Side-chain replacements in a minibinder against a Moritella universal stress protein

The starting design was a 64-residue minibinder, modelled with two helices lying against a universal stress protein from Moritella.

Target sequence: MYKIILLPVDLNEEGFSHVAAEHACALAKMSGATIHLLNVLPTTQMPMVSAHFPTSVLQQIRSSTQTALQQFAKKHIAGDIPVQLHLMEGKPSKEIIKAANKYKADLIVMPSHKRAKLELAVIGSVAARVVSSASMSVMVVKPQ

Starting binder: SEFARILRGLIEFPEDVMPALTAERAEVVRRGDDDAPARIEQIDDDYSALKTQRANVRKLLAQQ

On the binder's first helix, Phe3, Leu7, Leu10, Phe13 and Leu21 covered a largely nonpolar patch that included target Met46, Val49, His52, Phe53 and Val57. The second helix formed salt bridges through Glu41 and Asp45, packed through its middle, and ended in hydrogen bonds from Lys59 and Gln63. Residues belong to the binder unless marked as the target's.

All structures and outcomes here were computed, not measured in an assay. Each step made one or more replacements in the best design so far, called the reference, and was compared with it.

Step 1. Together, Leu21→Arg, Leu50→Ala and Val57→Arg left the binder binding far less tightly in the prediction. Alanine lost Leu50's packing against target Thr44 and Val49, while the arginines lay against target Met46 and Phe53. Both the lost bulk and the charges placed on nonpolar surface may have contributed.

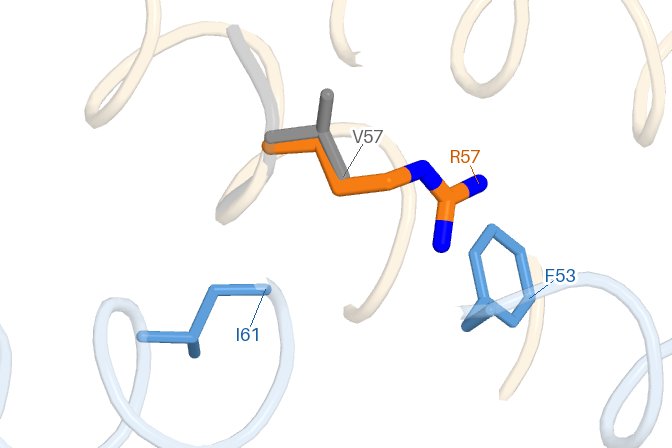
Val57→Arg near target Phe53 and Ile61, with the old side chain gray, the new one orange and target residues blue. The close-ups each come from a single predicted structure, whose polar contacts are dashed; the text follows the consensus of the predictions, so the two can differ.

Step 2. Ala49→Ile, midway along the second helix, sharply lowered predicted affinity. Alanine had rested on target Pro42. Isoleucine met target Met46 instead, Leu21 lost its contact with that methionine, and Asp46 lost its hydrogen bond to the backbone of target Gln45. The branched side chain probably crowded a closely fitting site.

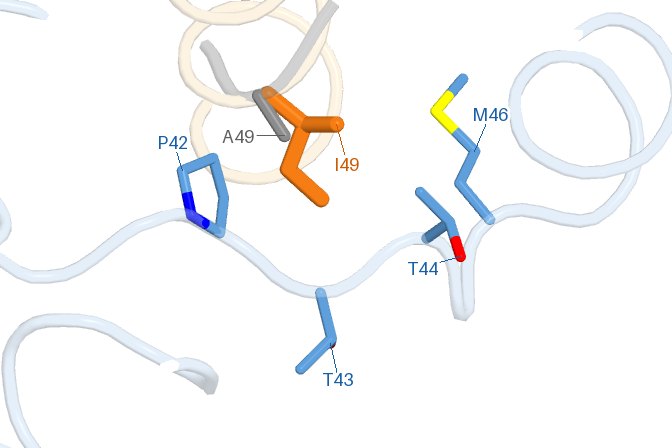
Ala49→Ile with target Pro42, Thr43, Thr44 and Met46.

Step 3. The verdict on Gln53→Leu, Val57→Tyr and Leu60→Arg was much poorer predicted binding. Gln53 and Val57 had touched target Phe53, and Leu60 had touched target Gln60. The variant could not be placed reliably on the target, so no new contacts were available to explain the loss.

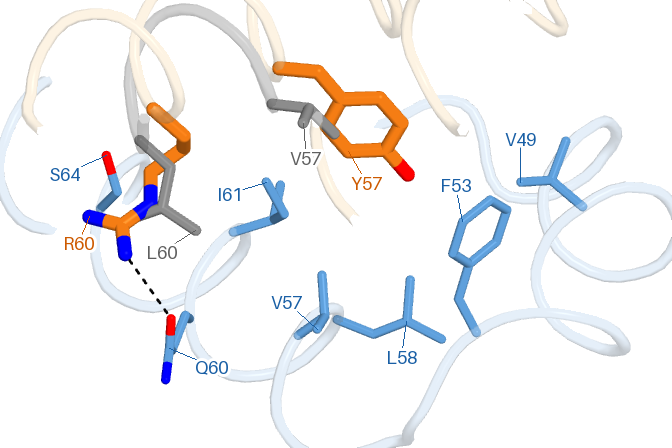
Leu60→Arg and Val57→Tyr near target Phe53, Gln60 and Ile61.

Step 4. With Asp45→Glu, Tyr47→Ala and Lys59→Leu, computed affinity was lower than that of the reference. Glu45 kept the salt bridges to target Lys91 and Arg129, but Ala47 no longer reached target Leu120. Leucine also lacked the amino group with which Lys59 had hydrogen-bonded to target Asn12 and the backbone of target Leu11. Any of these replacements could have contributed.

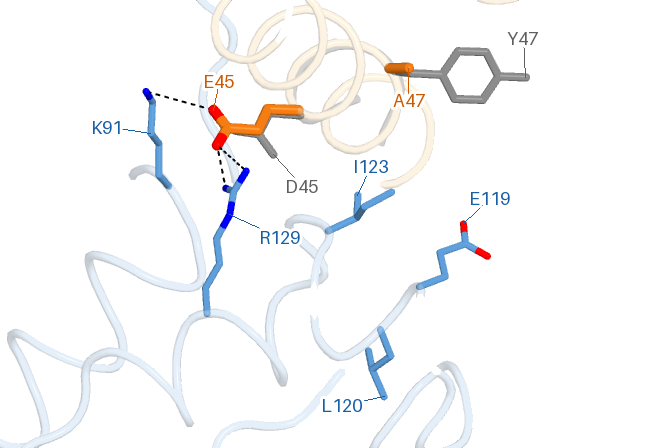
Asp45→Glu and Tyr47→Ala near target Lys91, Leu120 and Arg129.

Step 5. Under Asp45→Glu alone, modelled binding was worse. Aspartate had paired with both target Lys91 and target Arg129, whereas glutamate here held only the lysine. Gln42 and Asp46 also lost their contacts with target Gln45. Since the charge was unchanged, the extra methylene group probably disturbed the local fit.

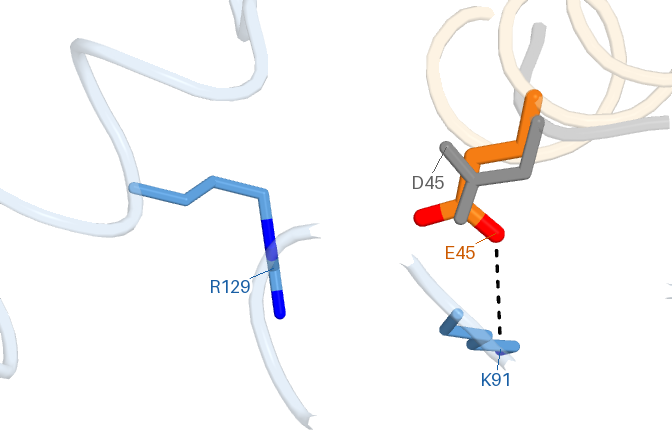
Asp45→Glu with target Lys91 and Arg129.

Step 6. The combination of Leu10→Phe, Arg25→Tyr and Asp45→Ser was expected to weaken the complex greatly. Leu10 had nestled among target His52, Phe53 and Val57, while Arg25 had no stable partner on the target. No dependable arrangement emerged for the variant, although removing Asp45's charge and enlarging Leu10 were both plausible costs.

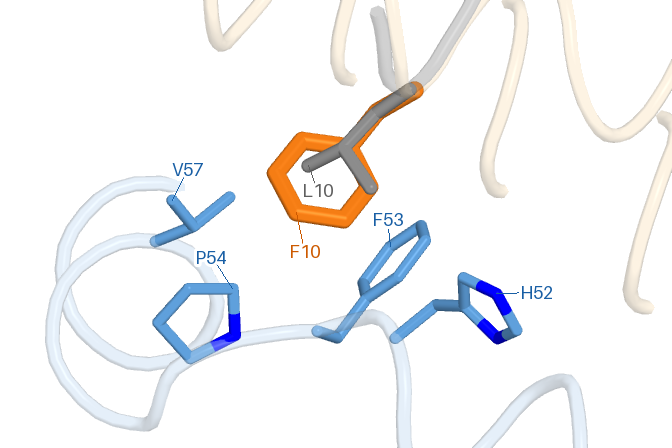
Leu10→Phe with target His52, Phe53, Pro54 and Val57.

Step 7. Asn56→Glu left the binder holding the target less tightly in the model. Packing against target Ile61 persisted, but hydrogen bonds disappeared between Lys59 and the backbone of target Leu11, and between Gln63 and target Ser64. A negative charge beside a nonpolar side chain may have unsettled this end of the helix.

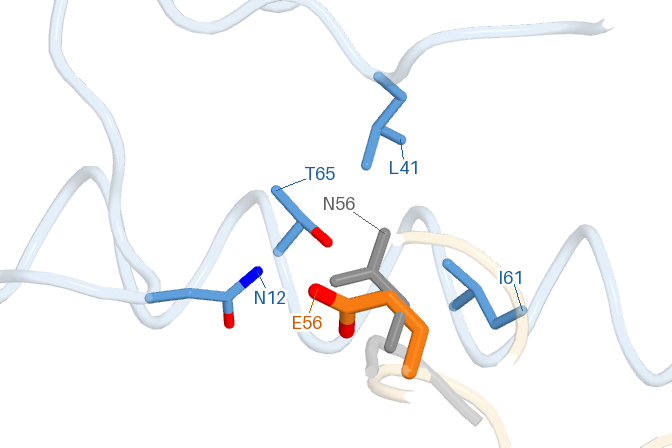
Asn56→Glu with target Asn12, Leu41, Ile61 and Thr65.

Step 8. The joint effect of Phe13→Ile, Glu41→Lys and Gln53→Phe was a large drop in predicted affinity. Phe13 had covered target Val49 and His52, Glu41 had paired with target Arg129, and Gln53 had touched target Phe53. The variant's placement was uncertain, leaving repulsion between Lys41 and the target arginine as just one possible cause.

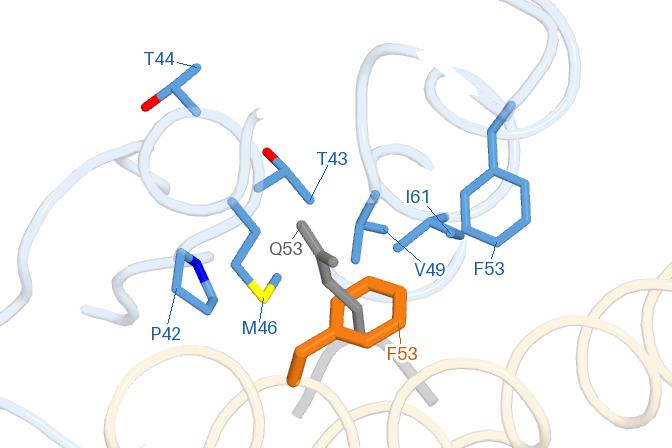
Gln53→Phe near target Pro42, Val49 and Phe53.

Step 9. The result of Val57→Met was essentially unaffected predicted binding. Methionine lay against target Phe53 as valine had. Elsewhere, gains such as Leu10 reaching target Pro54 came with the loss of Leu50's contact with target Val49. The site apparently tolerated a longer, flexible nonpolar chain, but the reference kept valine.

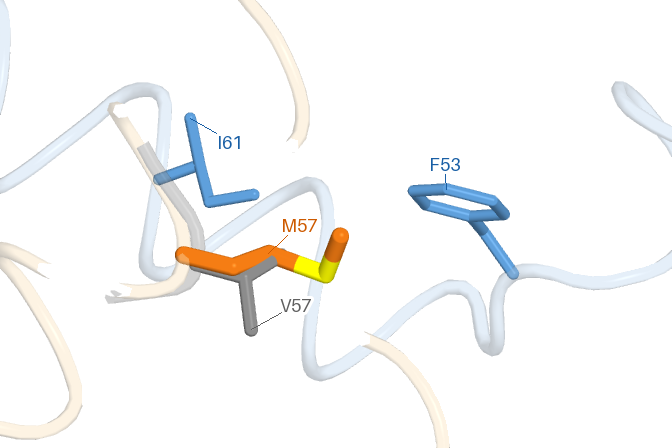
Val57→Met with target Phe53 and Ile61.

Step 10. The Ile6→Thr variant's computed affinity was about the same as that of the reference. Both side chains only grazed target Pro54 and Val57 from the first helix. Such a peripheral site probably had little packing to lose to a smaller, more polar residue. The replacement was not retained.

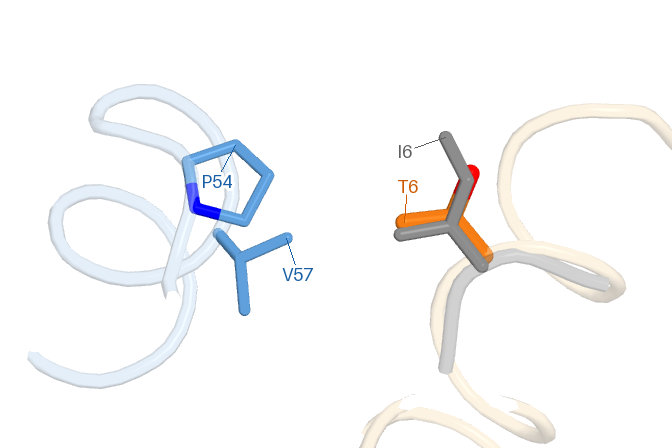
Ile6→Thr with target Pro54 and Val57.

Step 11. Under Ile6→Glu, Leu7→Tyr and Lys51→Arg, predicted binding was worse. Glu6 stayed peripheral, and Tyr7 kept leucine's contact with target Val57 while adding a hydrogen bond to target Gln60. However, Phe3 lost target Val57, and the binder's own Val57 lost target Phe53. Lys51 had made no lasting contact, but Arg51 approached target Arg115. Repulsion and lost packing may have outweighed the gains.

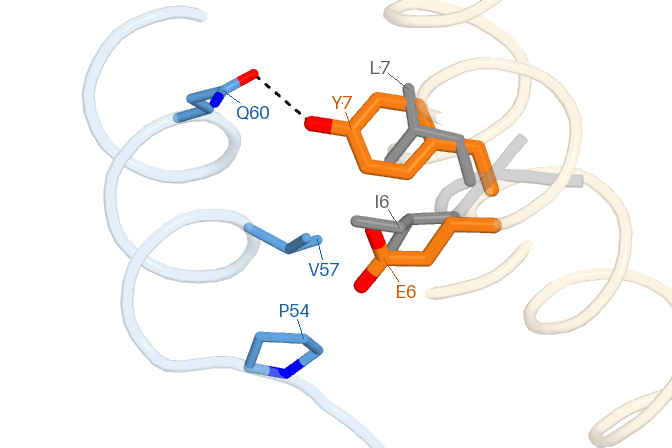
Leu7→Tyr and Ile6→Glu with target Pro54, Val57 and Gln60.

Step 12. Arg25→Ile, in the first helix, was expected to weaken the complex. Neither the charged side chain nor its nonpolar substitute touched the target consistently, so the contacts did not explain this result.

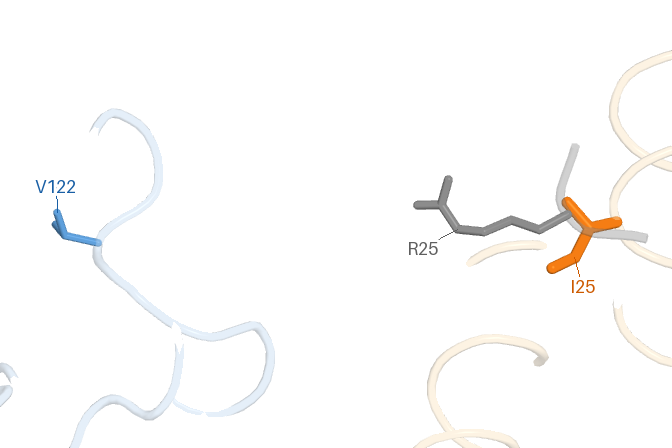
Arg25→Ile with target Val122.

Step 13. Phe13→Tyr, Lys59→Glu and Gln63→Tyr left the binder far less tightly bound in the prediction, with no trustworthy placement. They added a hydroxyl to the ring that had covered target Val49 and His52, reversed the charge of the hydrogen-bond donor to target Leu11 and Asn12, and replaced the partner of target Ser64. Their effects could not be separated.

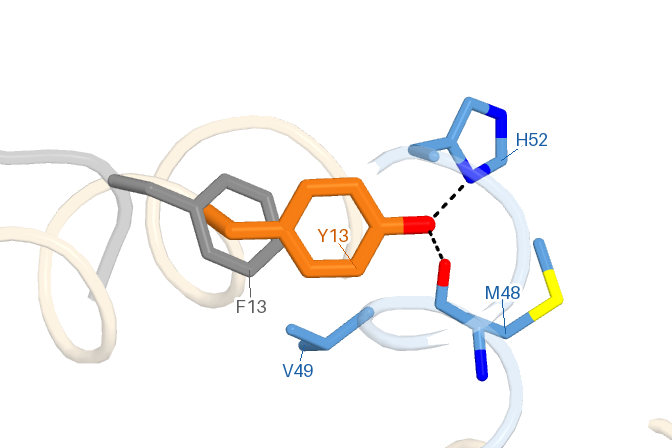
Phe13→Tyr with target Met48, Val49 and His52.

Step 14. Asp46→Asn, in the second helix, raised predicted affinity, and the variant became the reference. Asparagine preserved the hydrogen bond to the backbone of target Gln45 and the contact with target Met46. It also packed against target Gln45, which Gln42 ceased to do. A neutral amide probably cost less to bury here than a carboxylate. Asn56 gained a hydrogen bond to target Asn12, but that bond had also appeared in variants that brought no improvement.

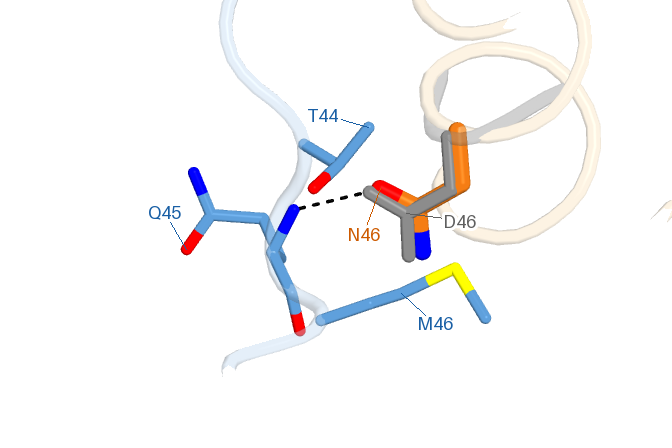
Asp46→Asn with target Thr44, Gln45 and Met46.

Step 15. The outcome of Asn46→Asp, Asn56→Gln and Gln63→Arg was poorer modelled binding. The restored aspartate gained a hydrogen bond to target Thr44 but gave up packing against target Gln45. Gln56 and Lys59 no longer bonded to target Asn12, and Arg63 merely brushed target Ser64, to which glutamine had bonded. Undoing the previous step likely accounted for at least part of the loss.

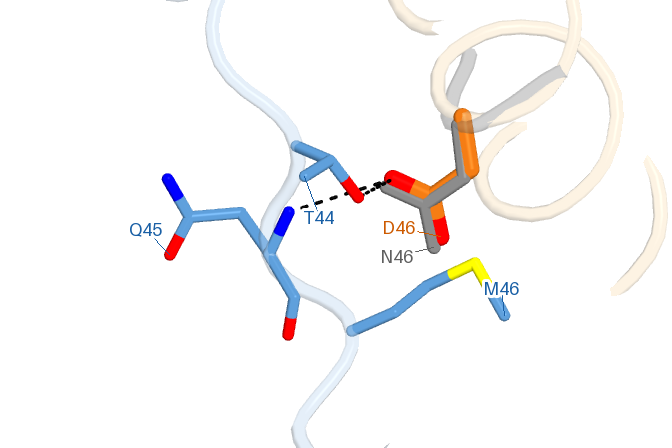
Asn46→Asp with target Thr44, Gln45 and Met46.

Step 16. With Phe13→Trp, Glu41→Gly and Leu50→His, computed affinity was far below that of the reference. Trp13 hydrogen-bonded to target His52 but lost target Val49, and glycine removed Glu41's salt bridges. His50 kept only target Val49, setting a polar ring against it. Leu21 and Asn46 also parted from target Met46, suggesting disruption across much of the interface.

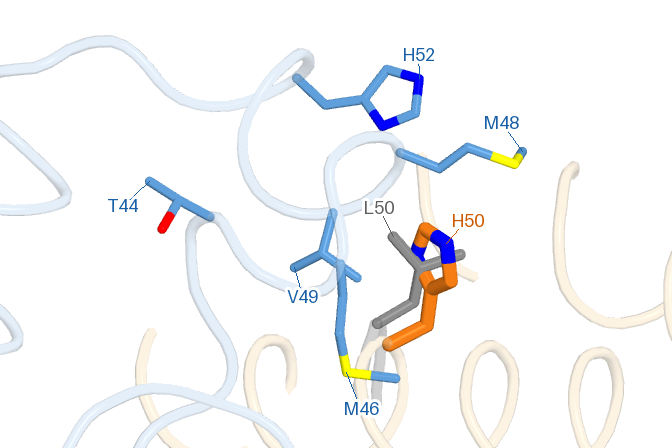
Leu50→His near target Thr44, Met46 and Val49.

Step 17. Under Ile40→Val, predicted binding was essentially unaffected. Neither residue made a lasting target contact from this part of the second helix, which was consistent with so small a trim mattering little. The reference kept isoleucine.

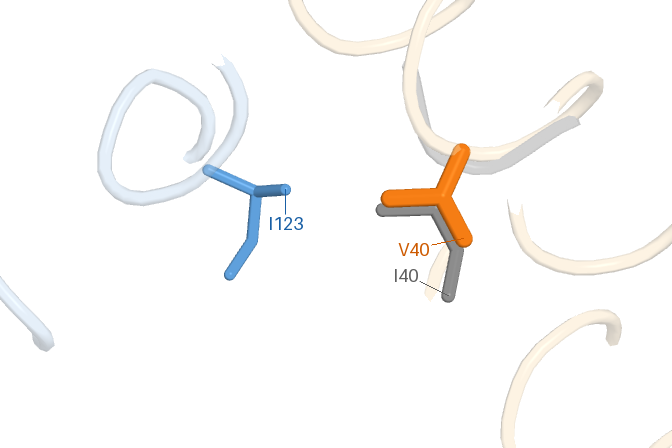
Ile40→Val with target Ile123.

Step 18. Pro14→Leu, Asp34→Gly and Gln53→Leu were together expected to strengthen the complex, and all were carried into the new reference. Leu14 reached target Phe53, whereas proline had made no steady contact. Leu53 stayed against the same ring, giving up glutamine's hydrogen bond to the backbone of target Pro42. Loop position 34 remained out of contact. Leu10 gained target Pro54 and Leu60 gained target Ile61, although Gln63 lost its bond to target Ser64. Fuller nonpolar cover of target Phe53, or removal of a proline from a helix, may have helped, but no replacement was tested alone.

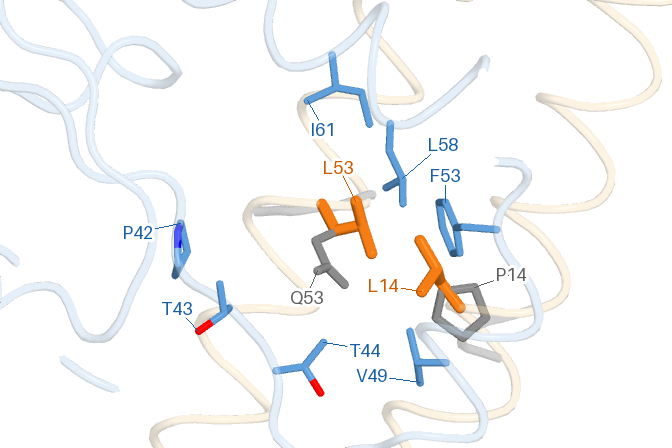
Gln53→Leu and Pro14→Leu near target Pro42, Val49, Phe53 and Ile61.

Step 19. Asn56→Leu left the binder binding about as tightly in the model, and was not retained. Leucine maintained the packing against target Ile61, while the hydrogen bonds from positions 56 and 59 to target Asn12 disappeared. Those bonds may have contributed little, or a more nonpolar contact may have compensated for them.

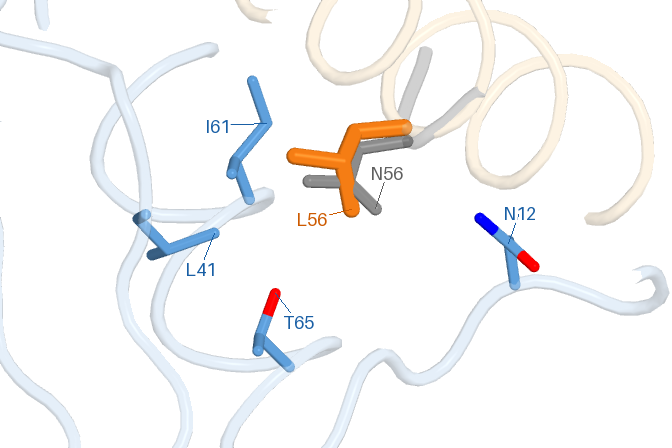
Asn56→Leu with target Asn12, Leu41, Ile61 and Thr65.

The best design was the reference from step 18, carrying Pro14→Leu, Asp34→Gly, Asp46→Asn and Gln53→Leu. Its interface was modelled with confidence, and its predicted binding was far better than that of the starting design.

Final binder: SEFARILRGLIEFLEDVMPALTAERAEVVRRGDGDAPARIEQIDDNYSALKTLRANVRKLLAQQ

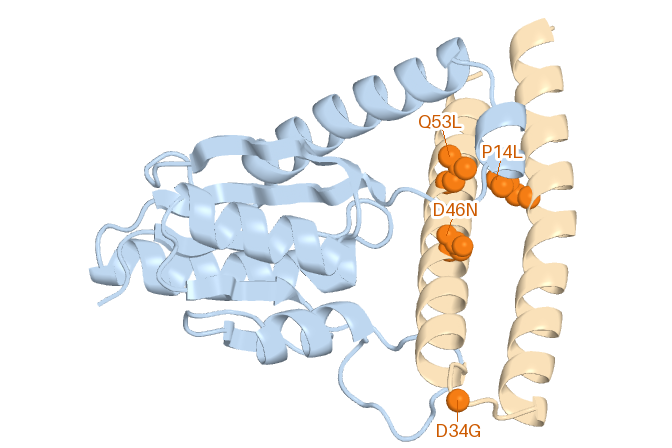
The whole final complex, with the target pale blue, the binder pale orange and side chains that differ from the start as orange spheres.

Overall, the predictions favored a broad nonpolar face over target Met46, Val49, Phe53, Val57 and Ile61. Leu10, Leu14, Leu53 and Val57 gathered around target Phe53, with Phe3, Leu7, Phe13, Leu21, Leu50 and Leu60 extending that face. They also favored small alanine over isoleucine at position 49, neutral asparagine at 46, and acidic residues at 41 and 45 opposite target Arg129 and Lys91, with aspartate preferred to glutamate at 45. Threonine at 6, valine at 40, leucine at 56 and methionine at 57 were tolerated.

The predictions disfavored glutamate at 56 and, for no reason evident in the contacts, isoleucine at 25. Evidence from combined replacements, which was less specific, also argued against putting arginine on the nonpolar face, making Leu50 small or polar, removing the acidic side chains at 41 and 45, or giving up the hydrogen-bond donor at Lys59.